# Designing a minibinder for a YdhG-like protein

The target is a bacterial YdhG-like domain-containing protein.

Target sequence: MSGNKTKPNNVSVDEFLATVSQERADEARKIIAIMARITGEPAVMWGPSIIGFGSVHYKYDSGREGDMPLLGFSPRKASLTIYFMEGFDQYEDELAQLGKVRTSKGCLYVTKLTNIDIGVLTNMIESSYKLYIKT

Starting binder: MSEELKKIEKEIEELQEMLNDNDKYSLEEKQKAFKEFEKVTEEFAKKGGGTYILKWHEAYFEDELEELKAQ

Structure prediction before any mutation:
Amino acid sequence: MSGNKTKPNNVSVDEFLATVSQERADEARKIIAIMARITGEPAVMWGPSIIGFGSVHYKYDSGREGDMPLLGFSPRKASLTIYFMEGFDQYEDELAQLGKVRTSKGCLYVTKLTNIDIGVLTNMIESSYKLYIKT
Amino acid sequence: MSEELKKIEKEIEELQEMLNDNDKYSLEEKQKAFKEFEKVTEEFAKKGGGTYILKWHEAYFEDELEELKAQ
């Protein structure tokens, strides 16, 4: 049955990365190093494809509760997807400097890390993390 | 939680189940469900509902739809 909430699981990140292309796995490990350094947290699989860092607990008035990562990304066939739940309104200048990317409401799609400025990306990830740790 | 918020939350849950289903629904059906998911989560937030997990799910479902469109 689907309807799963995103949850940490026991699948190792190394086992997951063995299922994607070598190039995508190499790129994913670079993002892992960045996010682990920023958060101080290890990479953990959340659901089938999300590599997440940190955890925050939430509880609704209805009694529904769960956990979610503070930062996360998914190495996909067509791109790396890096999640920015706050969207991109605050990142207009960074996006202009970042390189070849595509954005949606909450996703940054990077086809190839060599097409972007990794320093600019790192700054964006730090800014996103700071938004969530202040709550 | 008010009866209105409970009704909206139930609708959100139904949409989440549809969006998480990998077998029963076409891309077009999931795209329509996603647009409705965005609408009802915005309404939920405007009426005082919690939004944090819904923003995470919204980004994830959007990414899943982009993956399906690329196939």

Every structure and binding outcome here is computed, not measured in an experiment.

## Variant 1

Problem: The starting binder is the first reference. Its E17, in helix 1, only grazes target M1 and G3. What does mutating E to D at position 17 do?

Solution: Predicted affinity rises, and this variant becomes the reference. D17 forms a salt bridge with target R64, probably because the shorter side chain positions its charge better.

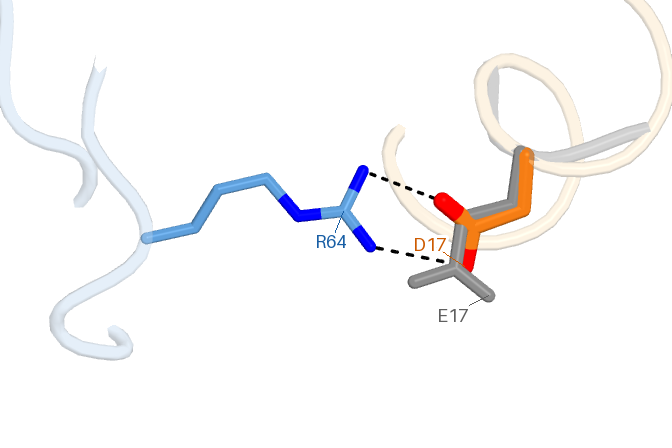
E to D at position 17 beside target R64, with the old side chain gray, the new one orange and target residues blue. Only one of the repeated predictions is pictured each time, with dashes for its possible hydrogen bonds; the text goes by what most predictions agree on, which may be fewer bonds.

## Variant 2

Problem: Binder N20 brushes target G3, N4 and K5, while E64 pairs with target R76. What follows from N to P at position 20 and E to K at position 64?

Solution: The variant is predicted to bind worse. P20 has no stable contact, and K64 puts a positive charge near R76. Repulsion or proline's disturbance of helix 1 could be responsible.

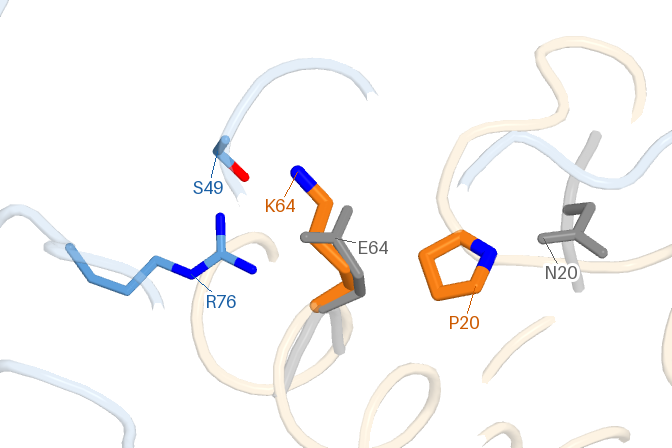
N to P at position 20 and E to K at position 64, with target S49 and R76.

## Variant 3

Problem: Binder K55, in helix 3, rests against target M85. How does K to P at position 55 fare?

Solution: Predicted affinity falls sharply. P55 still touches M85, but binder E62 loses its hydrogen bond to the backbone of target G106. Proline lacks a backbone NH and likely distorts this helix.

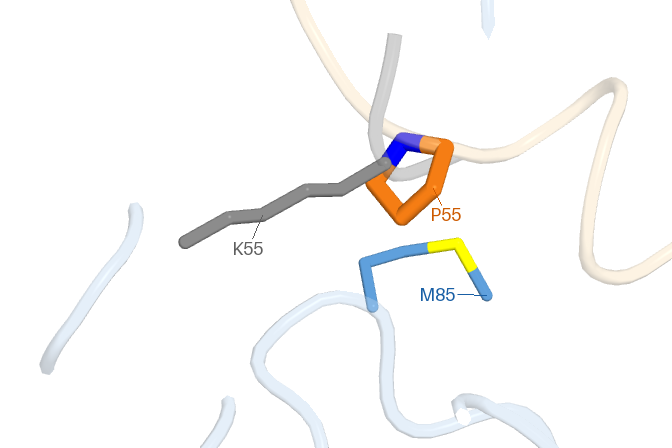
K to P at position 55, with target M85.

## Variant 4

Problem: Binder E9, in helix 1, touches target Y60 and hydrogen-bonds to the backbone of target D61, despite their like charges. What about E to L at position 9?

Solution: Predicted affinity is essentially unchanged, so the reference stays. L9 keeps only the Y60 contact. Relief from repulsion may offset the lost hydrogen bond.

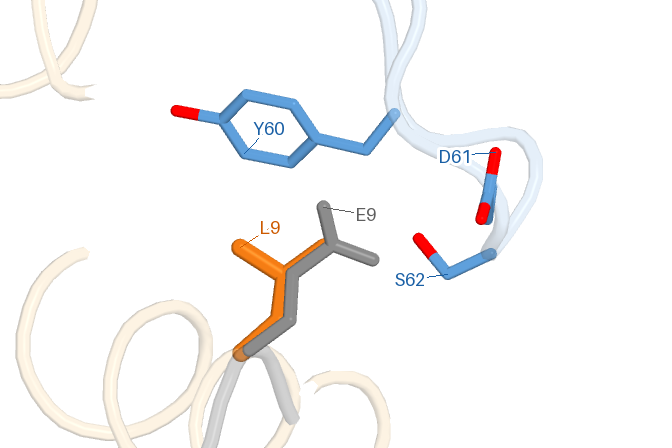
E to L at position 9, with target Y60, D61 and S62.

## Variant 5

Problem: Binder K6 grazes target D61, E13 engages target Y60, S62 and R64, K55 touches target M85, and A59 meets target G106. What happens with K to Q at position 6, E to R at 13, K to R at 55 and A to F at 59?

Solution: The variant is predicted to bind far more weakly, with no reliable placement on the target. R13 might repel R64, or F59 might crowd G106, but neither is tested alone.

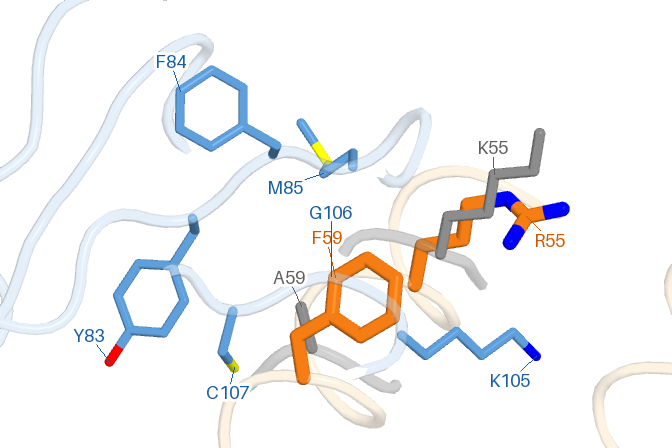
A to F at position 59 and K to R at position 55, with target Y83, M85 and G106.

## Variant 6

Problem: Binder I53, in helix 3, lies against target Y58 and M68. Does I to L at position 53 matter?

Solution: Predicted binding is about the same, and the reference is kept. L53 touches both residues too, suggesting that either hydrophobic shape fits.

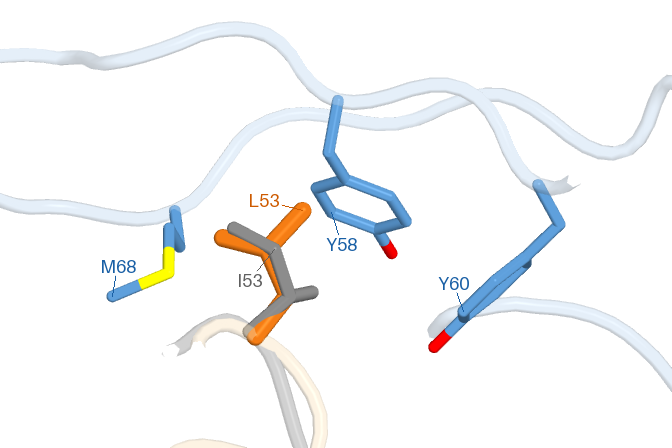
I to L at position 53, with target Y58, Y60 and M68.

## Variant 7

Problem: Binder D17 pairs with target R64, and D23 has no lasting contact. W56 nestles among target T6, I50, M68, P69, Y83 and M85, while E62 hydrogen-bonds to target S104 and G106. What comes of D to Q at position 17, D to K at 23, W to I at 56 and E to Q at 62?

Solution: Predicted affinity is much lower. I56 reaches only M68 and M85, Q62 loses G106, and Q17 and K23 hold no stable contact. Removing the large ring is a plausible cause, though the other mutations may contribute.

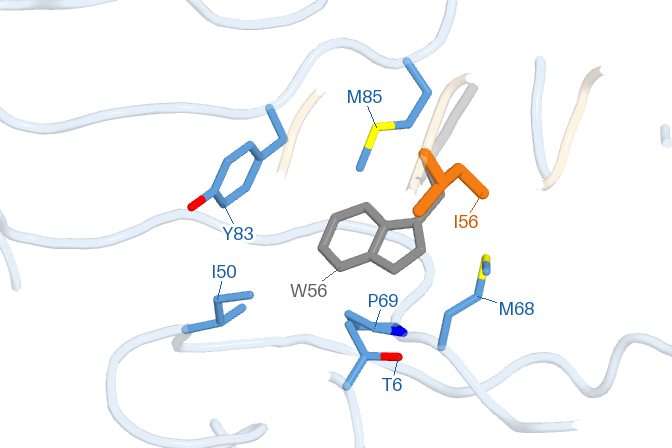
W to I at position 56, with target T6, I50, M68, P69, Y83 and M85.

## Variant 8

Problem: Binder Q16 hydrogen-bonds to target Y60, and the binder's own Y60 lies against target K5, T6 and I50. How do Q to K at position 16 and Y to D at position 60 perform?

Solution: The variant is predicted to bind far worse. K16 bonds to target N4 instead. D60 bonds to T6, touches I50 and pairs with target R76, yet a charged group may be a poor replacement for a ring beside nonpolar I50. K16 could also be at fault.

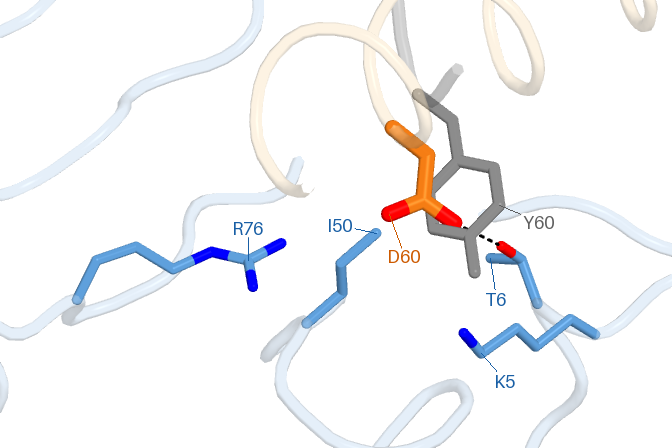
Y to D at position 60, with target K5, T6, I50 and R76.

## Variant 9

Problem: Binder D17 forms a salt bridge with target R64. What is the effect of D to T at position 17?

Solution: Predicted affinity falls. Neutral T17 finds no lasting partner, and binder E9 loses target D61. The salt bridge probably helps hold helix 1 in place.

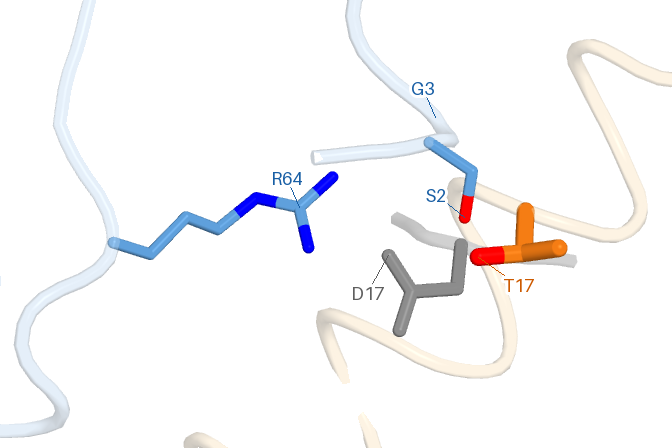
D to T at position 17, with target S2, G3 and R64.

## Variant 10

Problem: Binder E9 contacts target Y60 and D61, while E66 pairs with target R102 and touches target Y109. What do E to F at position 9 and E to L at position 66 do?

Solution: The variant is predicted to bind more weakly. F9 retains only Y60, and L66 only Y109. Since leucine is tolerated at position 9, the lost R102 salt bridge is a suspect, although F9's bulk could matter too.

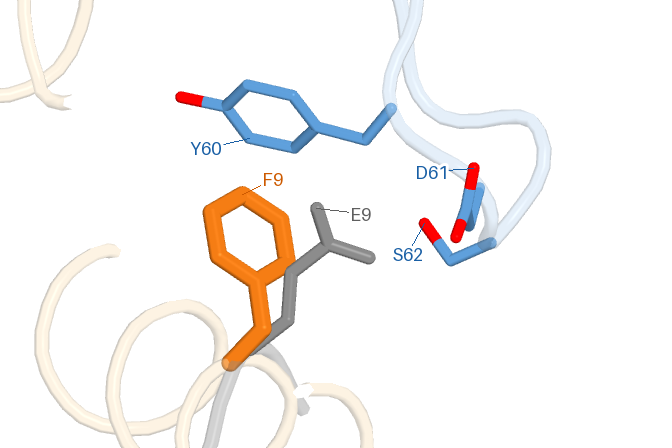
E to F at position 9, with target Y60, D61 and S62.

## Variant 11

Problem: Binder Q16 hydrogen-bonds to target Y60. Binder D63 pairs with target R76 and bonds to target T81 and Y83. What results from Q to E at position 16 and D to S at position 63?

Solution: This variant is predicted to bind more tightly and becomes the reference. E16 keeps Y60 and adds a salt bridge to target R64, while S63 keeps only Y83. The new charge pair may explain the gain, but the mutations are not separated.

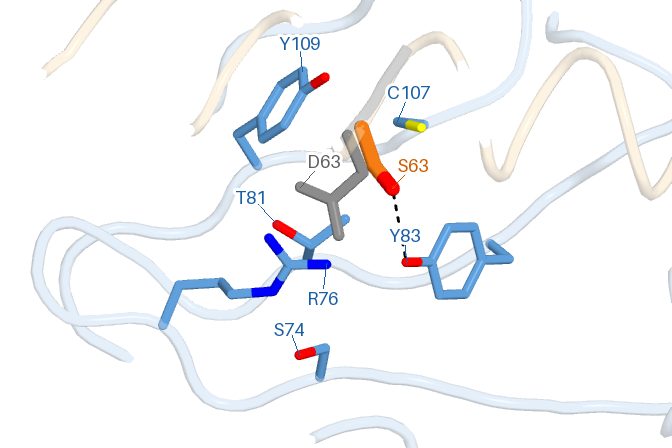
D to S at position 63, with target R76, T81 and Y83.

## Variant 12

Problem: Binder E9 contacts target Y60 and D61, D17 pairs with target R64, A59 meets target G106, and S63 bonds to target Y83. What about E to W at position 9, D to N at 17, A to V at 59 and S to L at 63?

Solution: Predicted affinity drops steeply, and no trustworthy pose emerges. Crowding at positions 59 and 63 or the lost charge at 17 might contribute, but there are no contacts to judge by.

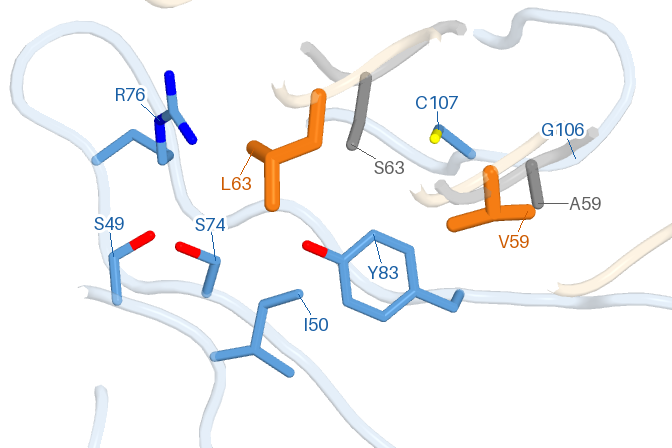
S to L at position 63 and A to V at position 59, with target R76, Y83 and G106.

## Variant 13

Problem: Binder E9 contacts target Y60 and D61, and Y52 lies against target M68 and Y132. How do E to D at position 9 and Y to V at position 52 fare?

Solution: Predicted affinity is lower. D9 switches to a salt bridge with target R64, and binder E13 loses target Y60 and S62. V52 keeps M68 and gains a backbone hydrogen bond with target Y60, but misses Y132. Reduced packing or the rearranged helix 1 contacts may be the cost.

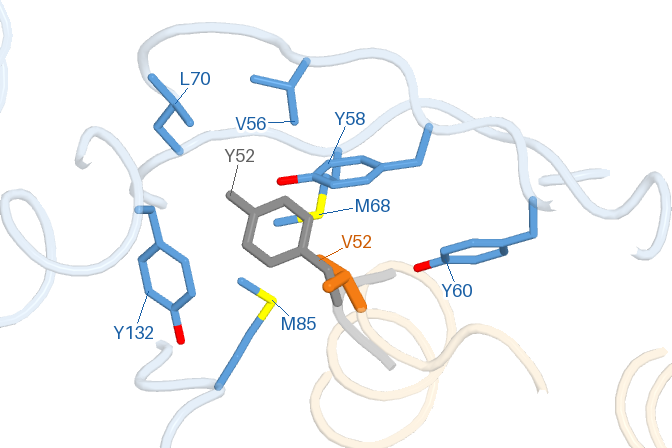
Y to V at position 52, with target Y60, M68 and Y132.

## Variant 14

Problem: Binder N22, in a loop, grazes target K5. In helix 2, E38 grazes target K105 and K46 has no stable contact. Binder I53 touches target Y58, Y60 and M68. What follows from N to D at position 22, E to D at 38, K to R at 46 and I to A at 53?

Solution: Predicted affinity is higher, making this the reference. D22 pairs with K5, and both D38 and binder E42 pair with K105. R46 has no partner, and A53 keeps only Y58. The salt bridges plausibly help, though no mutation is isolated.

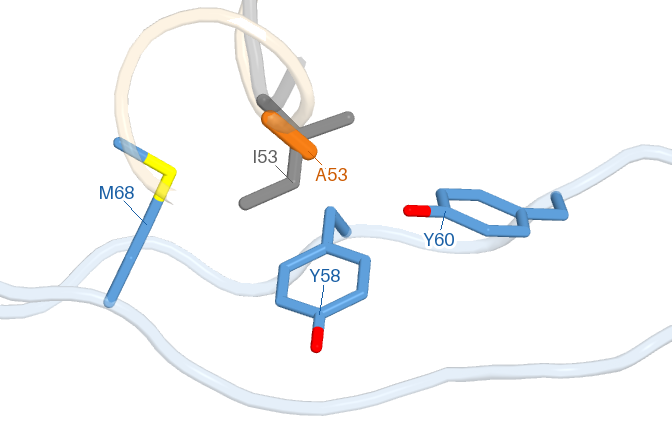
I to A at position 53, with target Y58, Y60 and M68.

## Variant 15

Problem: Binder L54 touches target Y60, and binder Y60 touches target T6 and I50. Binder E58 and E64 pair with target K105 and R76, respectively. What happens with L to Y at position 54, E to I at 58, Y to T at 60 and E to W at 64?

Solution: The variant is predicted to bind worse. Y54 and I58 still touch their partners and W64 reaches target K5 and T6, but the salt bridges vanish and T60 makes only glancing contact. The added nonpolar surface apparently cannot compensate.

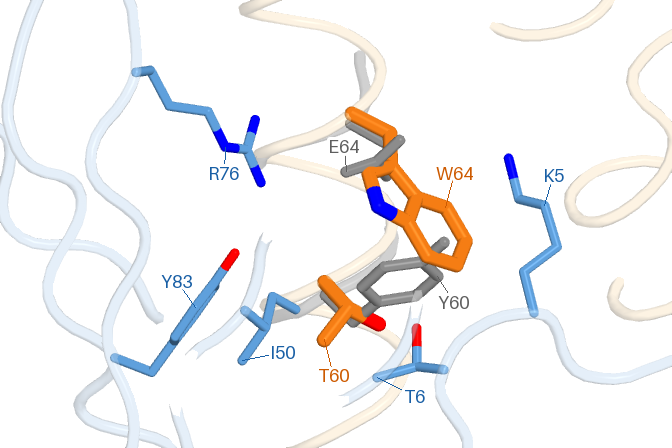
Y to T at position 60 and E to W at position 64, with target K5, T6, I50 and R76.

## Variant 16

Problem: Binder H57 hydrogen-bonds to target Y58 and Y60, while binder Y60 rests on target T6 and I50. What do H to V at position 57 and Y to I at position 60 do?

Solution: Predicted affinity falls. I60 keeps both contacts, but V57 only brushes target M68, and binder W56 loses T6. The missing hydrogen bonds are a likely cause, though the lost tyrosine ring may also count.

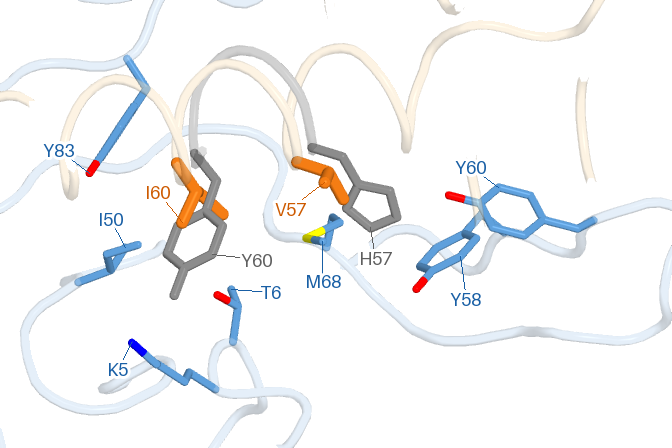
Y to I at position 60 and H to V at position 57, with target T6, I50, Y58 and Y60.

## What the target wants

Variant 14 is the best overall, carrying the mutations of variants 1 and 11 along with its own. It is predicted to bind far better than the starting binder, with a confidently modelled interface.

Final binder: MSEELKKIEKEIEELEDMLNDDDKYSLEEKQKAFKEFDKVTEEFARKGGGTYALKWHEAYFESELEELKAQ

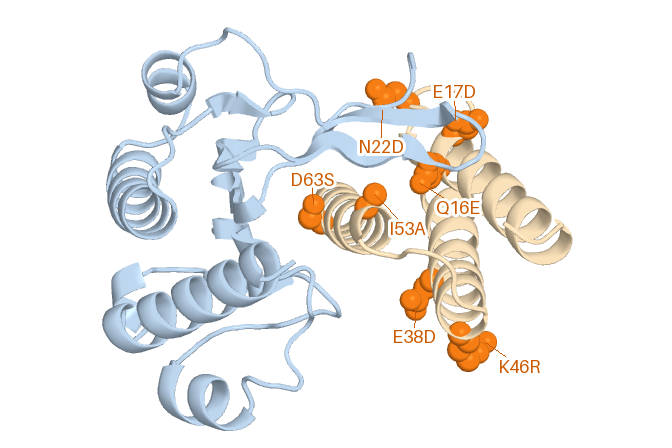
The final complex, with the target pale blue, the binder pale orange and side chains that differ from the start as orange spheres.

The predictions favor an intact helix 3 with aromatic residues at binder positions 52, 56 and 60, covering target I50, M68, Y83, M85 and Y132. They also favor hydrogen-bonding H57, E62 and S63, and a small A59 against target G106. Binder positions 9 and 53 are more forgiving.

Around this core, the predictions favor acidic binder residues facing the target's basic ones: E13, E16 and D17 at R64, D22 at K5, D38, E42 and E58 at K105, E64 and E67 at R76, and E66 at R102. D17 has the most direct support, while most other preferences rest on contacts or combined mutations.

The predictions argue against proline within helices, positive charges near target arginines, shrinking the aromatic residues, enlarging position 59, and trading these salt bridges for nonpolar bulk.